Side-chain replacements in a minibinder against a COQ10 START domain protein

The target was the coenzyme Q-binding protein COQ10 START domain-containing protein from Gammaproteobacteria.

Target sequence: MKHIHKTALVPYSASNMYQLVNAIENYPQFLPWCKATEVHFRSETRIDATIKMGSIALGTGFTTRNDLVPNQSIKMELIEGPFKSLRGLWTFQSLGDDTLSGCKIALTMDFEISNPLLRKTLTPVFTQIVCSLIDAFIKRAHECYGKK

Starting binder sequence: SNEEEEEEDRERFELQKEIFDNIDAILELLLKLEEKGPLNEEEKEALEEWEKLMERFENLEDSSLEDIREFLEELEKILDKFERFVEELEENQ

Predicted structure:
Amino acid sequence: MKHIHKTALVPYSASNMYQLVNAIENYPQFLPWCKATEVHFRSETRIDATIKMGSIALGTGFTTRNDLVPNQSIKMELIEGPFKSLRGLWTFQSLGDDTLSGCKIALTMDFEISNPLLRKTLTPVFTQIVCSLIDAFIKRAHECYGKK
Amino acid sequence: SNEEEEEEDRERFELQKEIFDNIDAILELLLKLEEKGPLNEEEKEALEEWEKLMERFENLEDSSLEDIREFLEELEKILDKFERFVEELEENQ
């Protein structure tokens, strides 16, 4: 079982960062490991989505149910994929009142690769992907919300 | 300059995409080899090379473009080995 916990303070609102992370359809534009995404269901409080990391061995991807608290959290649970288990939690905590544009982002991820033959090599791949997510979203936030 | 930084970012992005493509392909070939039964000695040696290379993966994002290009070259050599193993398996059918 791999456990990852990362945090960052960012000069963007919790709403902006939540919406950026929740816009799963845009992931292939800026995440080099992400080949495609499919959103199967979307509402204010739930997303079911598949993320594809490849076209061949990894082409079926993994599917999660994301339980949403708007502008506050995204809780991810595995529906299907090459994991024995996968759980994730994003939180977005506003700093100050509504007029301040800053927040604390946290990502907690727990996972275990199911196939023993692949575990030794897929674990470092997915670990690097998860550990780089906050920085990737900060860079994307600068592109989307930063002054030009 | 900003144009030079943007070009390096684009090249880094494209190299990383190609690395993930090669990883995907190698994994498919490994799954095919595993289906045939226990790996032979030559296949086990290639698997060890693959595992050692993947231990370096966690730090690749912070590496220079030259280091990323070298990593990709090593991946391509491993991919070629596994492609030959699967071709031999299919020819013996």

All structures and binding effects described here were predicted by computer, and none was measured in an experiment.

The first mutant combined D9→N and E28→H in the binder's first helix, and predicted affinity stayed about the same. D9 had formed a salt bridge with the target's K139, which the neutral asparagine only grazed. Histidine rested against the target's loop residues I56 and A57, as glutamate had. The salt bridge therefore seemed dispensable, and the starting design remained the baseline.

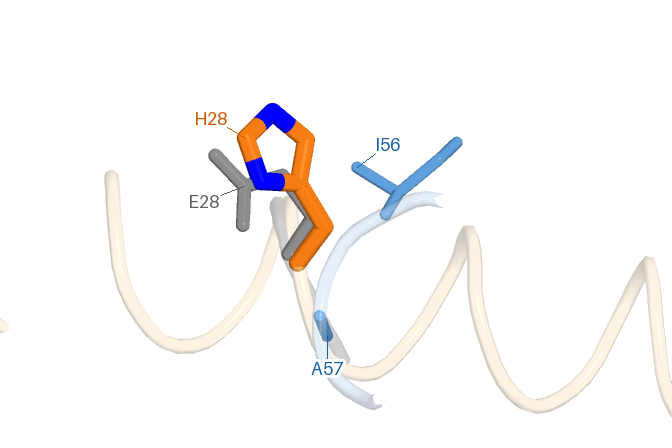
E28→H beside the target's I56 and A57, with the old side chain in gray, the new one in orange and target residues in blue. The close-ups each come from a single predicted structure, whose polar contacts are dashed; the discussion ignores those that don't recur across predictions.

E51→K and E58→Q, in the second helix, came out level in the prediction and were not kept. The first replacement turned a salt bridge with the target's K120 into a close approach of like charges, while glutamine preserved the contact with the target's P124. Such repulsion is usually unfavorable, but long, flexible lysines may have been able to accommodate it.

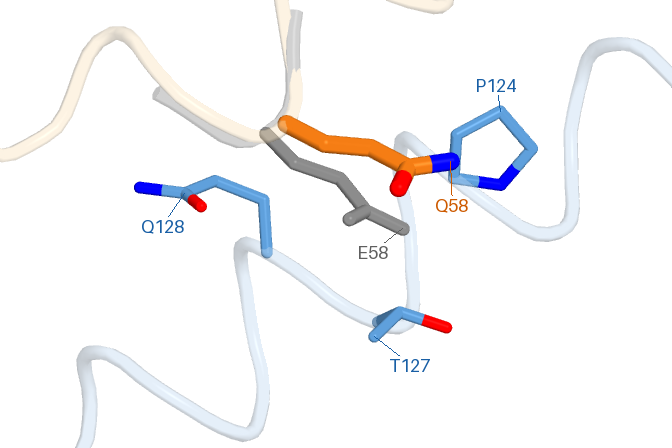
E58→Q with the target's P124, T127 and Q128.

With E58→V and E61→D, the binder was again expected to be about as strong as the baseline. Valine touched the target's T127 as well as P124. In the loop after the second helix, the shorter aspartate gave up glutamate's contact with the target's S132 and hydrogen-bonded to Q128. The new contacts brought no net gain, and neither replacement was retained.

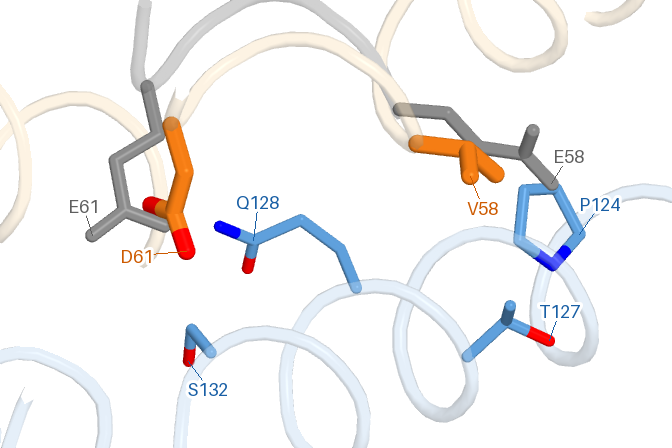
E58→V and E61→D with the target's P124, T127, Q128 and S132.

Predicted affinity rose with L27→V and E61→V. In the first helix, leucine had lain against the target's L58 and L122, whereas the smaller valine met A57 and L118. Valine at position 61 leaned on the target's Q128 instead of S132. The binder also lost the contact from its L31 to the target's L118, and W50's hydrogen bond to the target's T121. Compact nonpolar side chains may have fitted these surfaces better, though neither replacement could be credited separately. This mutant became the baseline.

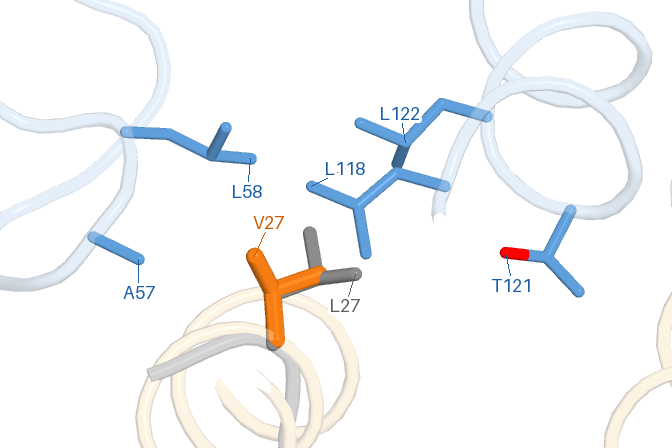
L27→V with the target's A57, L58, L118, T121 and L122.

F20→N left predicted affinity essentially unchanged. The phenylalanine, in the first helix, had covered the target's hydrophobic W33, V125 and I129, and asparagine made no lasting contact. Elsewhere the binder's D24 gained a hydrogen bond to the target's S55, and the backbone of its F57 gained one to Q128, while D9 and F13 lost contacts. The new bonds may have compensated, but the contacts did not clearly explain why the ring cost so little to remove. The baseline kept F20.

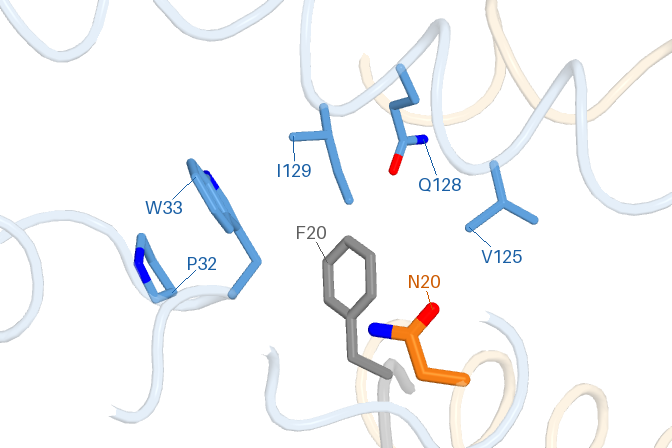
F20→N with the target's P32, W33, V125, Q128 and I129.

The L60→M mutant was expected to be a stronger binder. Leucine at this loop position had no persistent contact with the target, while methionine hydrogen-bonded to the target's Q128 through its backbone. The binder's F13, F20 and L31 also gained contacts with the target's Q29, P32 and L118, respectively, although V61 left Q128. Since leucine has the same backbone atoms, the benefit was probably indirect, perhaps a better seating of the loop and helices. M60 joined V27 and V61 in the baseline.

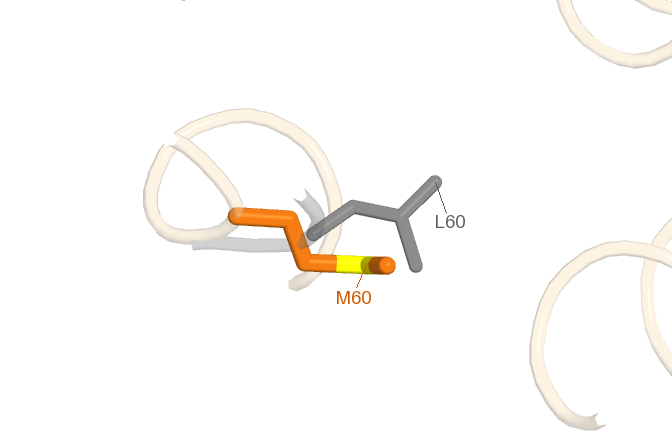
L60→M, with no target residue near enough to be drawn.

F13→H came out behind in the prediction and was dropped. From the first helix, phenylalanine had spread across the target's Q29, F30, L31 and P32, but histidine reached only F30 and P32. The smaller, more polar ring was probably a poorer cover for this largely nonpolar patch.

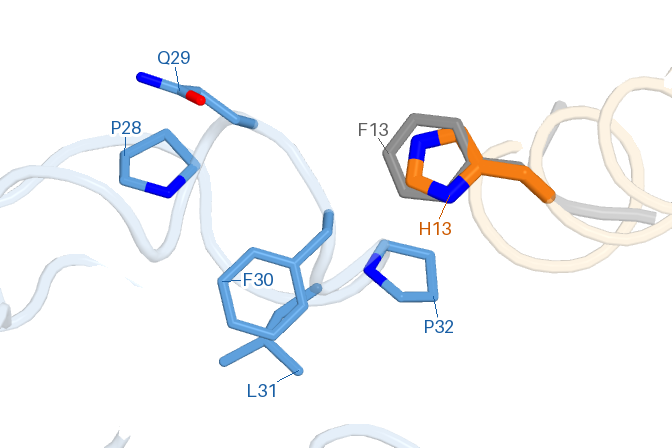
F13→H with the target's P28, Q29, F30, L31 and P32.

Pairing F13→H with D24→G also lowered predicted affinity relative to the baseline. Histidine again touched only the target's F30 and P32. The binder's D24, in the first helix, had hydrogen-bonded to the backbone of the target's S55, I56, A57 and L58, a natural role for a carboxylate facing a loop's amide groups. Glycine lost this network, and M60's bond to the target's Q128 disappeared too. Because F13→H was unfavorable alone, the cost of removing D24 remained uncertain. The mutant was discarded.

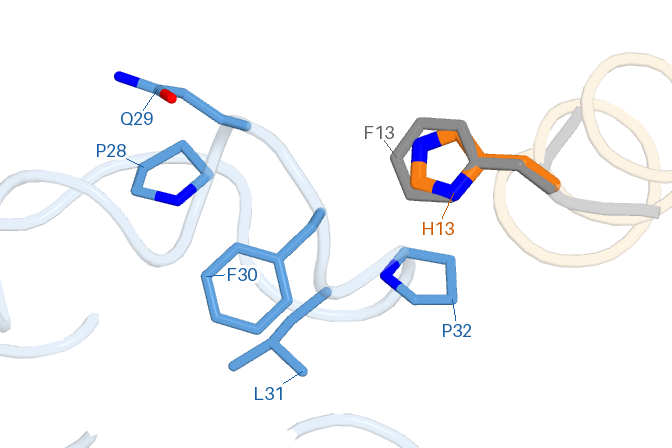
F13→H, from the mutant also carrying D24→G, with the target's P28 through P32.

E34→A made no appreciable difference in the prediction and was not adopted. This first-helix glutamate had lain against the target's L117, which alanine scarcely reached. A charged side chain has little to offer a leucine, so the contact was probably a minor one.

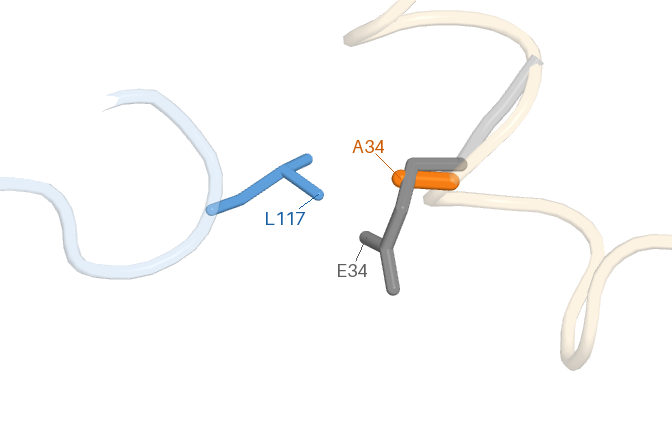
E34→A beside the target's L117.

Predicted affinity also held steady with E28→A, and the baseline stood. Glutamate had touched the target's I56, and alanine touched both I56 and A57. Together with the earlier histidine, this suggested that the position needed neither a charge nor a long side chain.

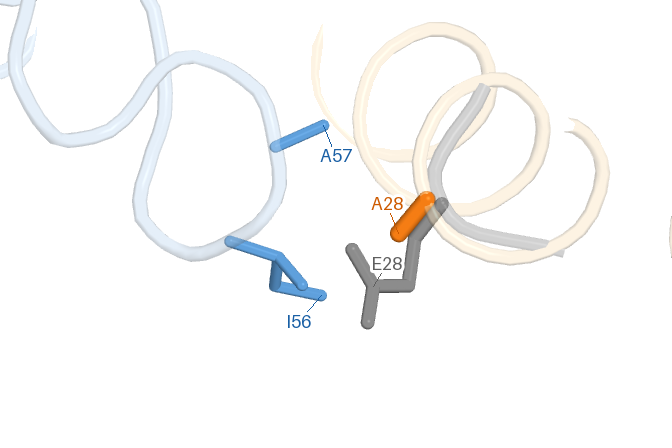
E28→A with the target's I56 and A57.

The F57→A mutant was expected to be a weaker binder. Phenylalanine had reached from the second helix onto the target's V125 and Q128, whereas alanine only brushed them and P124. The nearby binder residue M54 also lost its contact with the target's P124. A large nonpolar side chain seemed necessary to span the gap to this target helix, and F57 stayed.

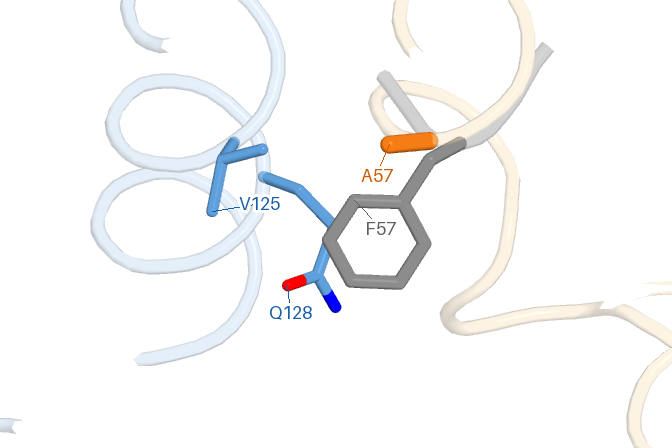
F57→A with the target's V125 and Q128.

Predicted affinity fell with D24→S and F57→V. Serine barely reached the target's M53 through A57 and lacked aspartate's hydrogen bonds to the backbone. Valine contacted the target's P124 and V125 but not Q128, and the binder's E58 lost a salt bridge with the target's K2. The result fitted a need for bulk at position 57, but either replacement could have contributed, and both were rejected.

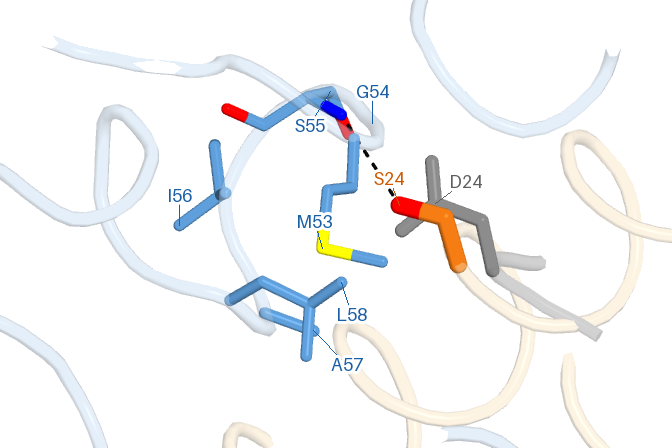
D24→S with the target's M53, G54, S55, I56, A57 and L58.

L31→F, in the binder's first helix, finished even with the baseline in the prediction. Leucine had touched the target's L118, and the ring added A57 and L117. Meanwhile the binder's V27 shifted from the target's L118 to T121. The larger side chain may simply have redistributed the packing, and it was not carried forward.

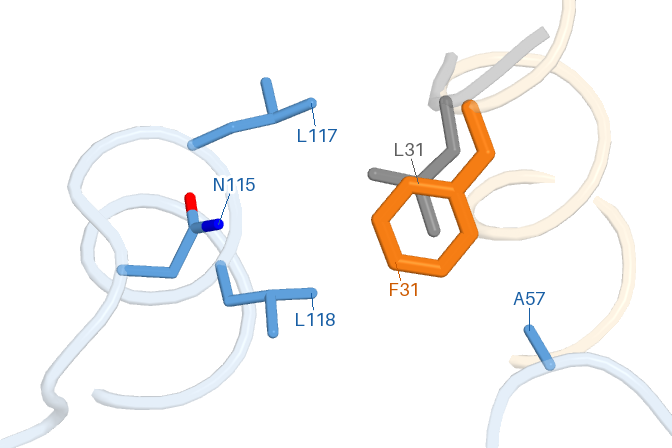
The binder's L31→F with the target's A57, N115, L117 and L118.

F13→Y with F20→I came out far behind in the prediction and was set aside. Tyrosine kept the target's F30 and P32 but lost Q29 and L31. Isoleucine only skimmed the target's W33 and V125, losing P32 and I129, and the binder's D24 lost part of its hold on the target's loop backbone. Since F20→N had been tolerated in an earlier baseline, removing that ring was not a sufficient explanation. Tyrosine's hydroxyl, isoleucine's branched shape or their combination may have displaced the helix.

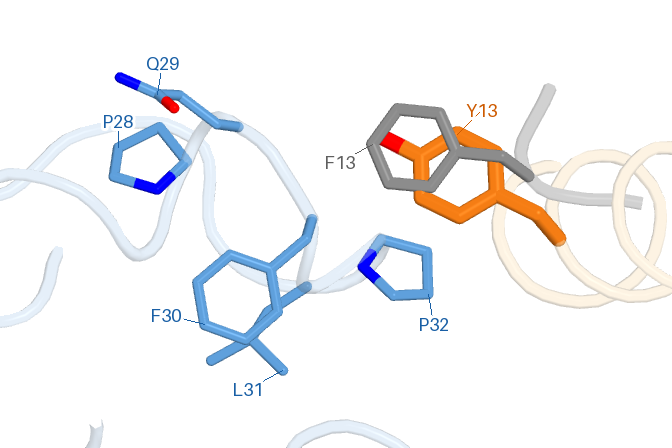
F13→Y with the target's P28, Q29, F30, L31 and P32.

The mutant with F13→Q and V27→A was expected to bind more weakly than the baseline. Glutamine made no stable contact where phenylalanine had covered the target's Q29 through P32, and the binder's Q16, K17 and F20 all came away from P32. Alanine retained valine's partners, the target's A57 and L118. This pointed toward position 13 as the likelier cause without isolating it, and neither replacement was kept.

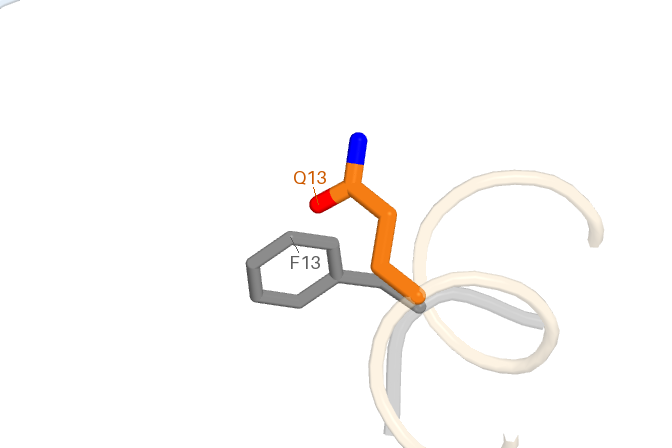
F13→Q, with the old binder laid onto the new pose and no target residue near enough to be drawn.

The best design overall carried L27→V, L60→M and E61→V. It came out far ahead of the starting binder in the prediction, with a confidently modelled interface in which V61 lay against the target's C131 and S132.

Final binder sequence: SNEEEEEEDRERFELQKEIFDNIDAIVELLLKLEEKGPLNEEEKEALEEWEKLMERFENMVDSSLEDIREFLEELEKILDKFERFVEELEENQ

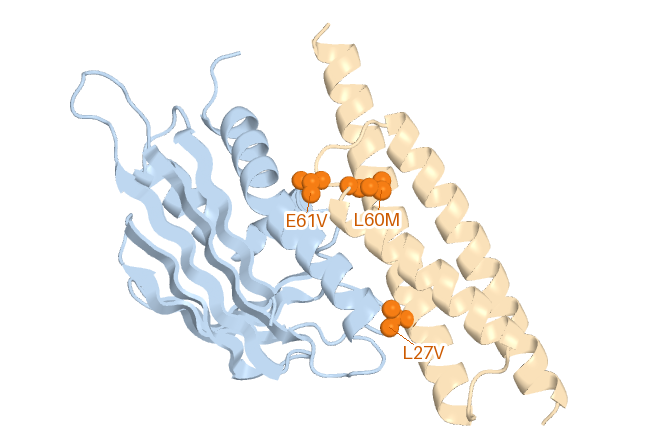
The final complex, with the target in pale blue, the binder in pale orange and the side chains that differ from the start as orange spheres.

For this target, the predictions favored phenylalanine at binder position 13, over the target's Q29 through P32, and at position 57, against V125 and Q128. They also favored methionine at position 60 and the pair of valines at 27 and 61. Aspartate at position 24 suited the backbone of the target's S55 through L58 and appeared worth preserving, although it was never replaced alone. F20 covered a hydrophobic patch but seemed less essential. Binder positions 9, 28, 31, 34, 51 and 58 tolerated the changes tried, including the loss of salt bridges. The predictions argued against more polar side chains at position 13, especially tyrosine combined with isoleucine at 20, and against small side chains at position 57.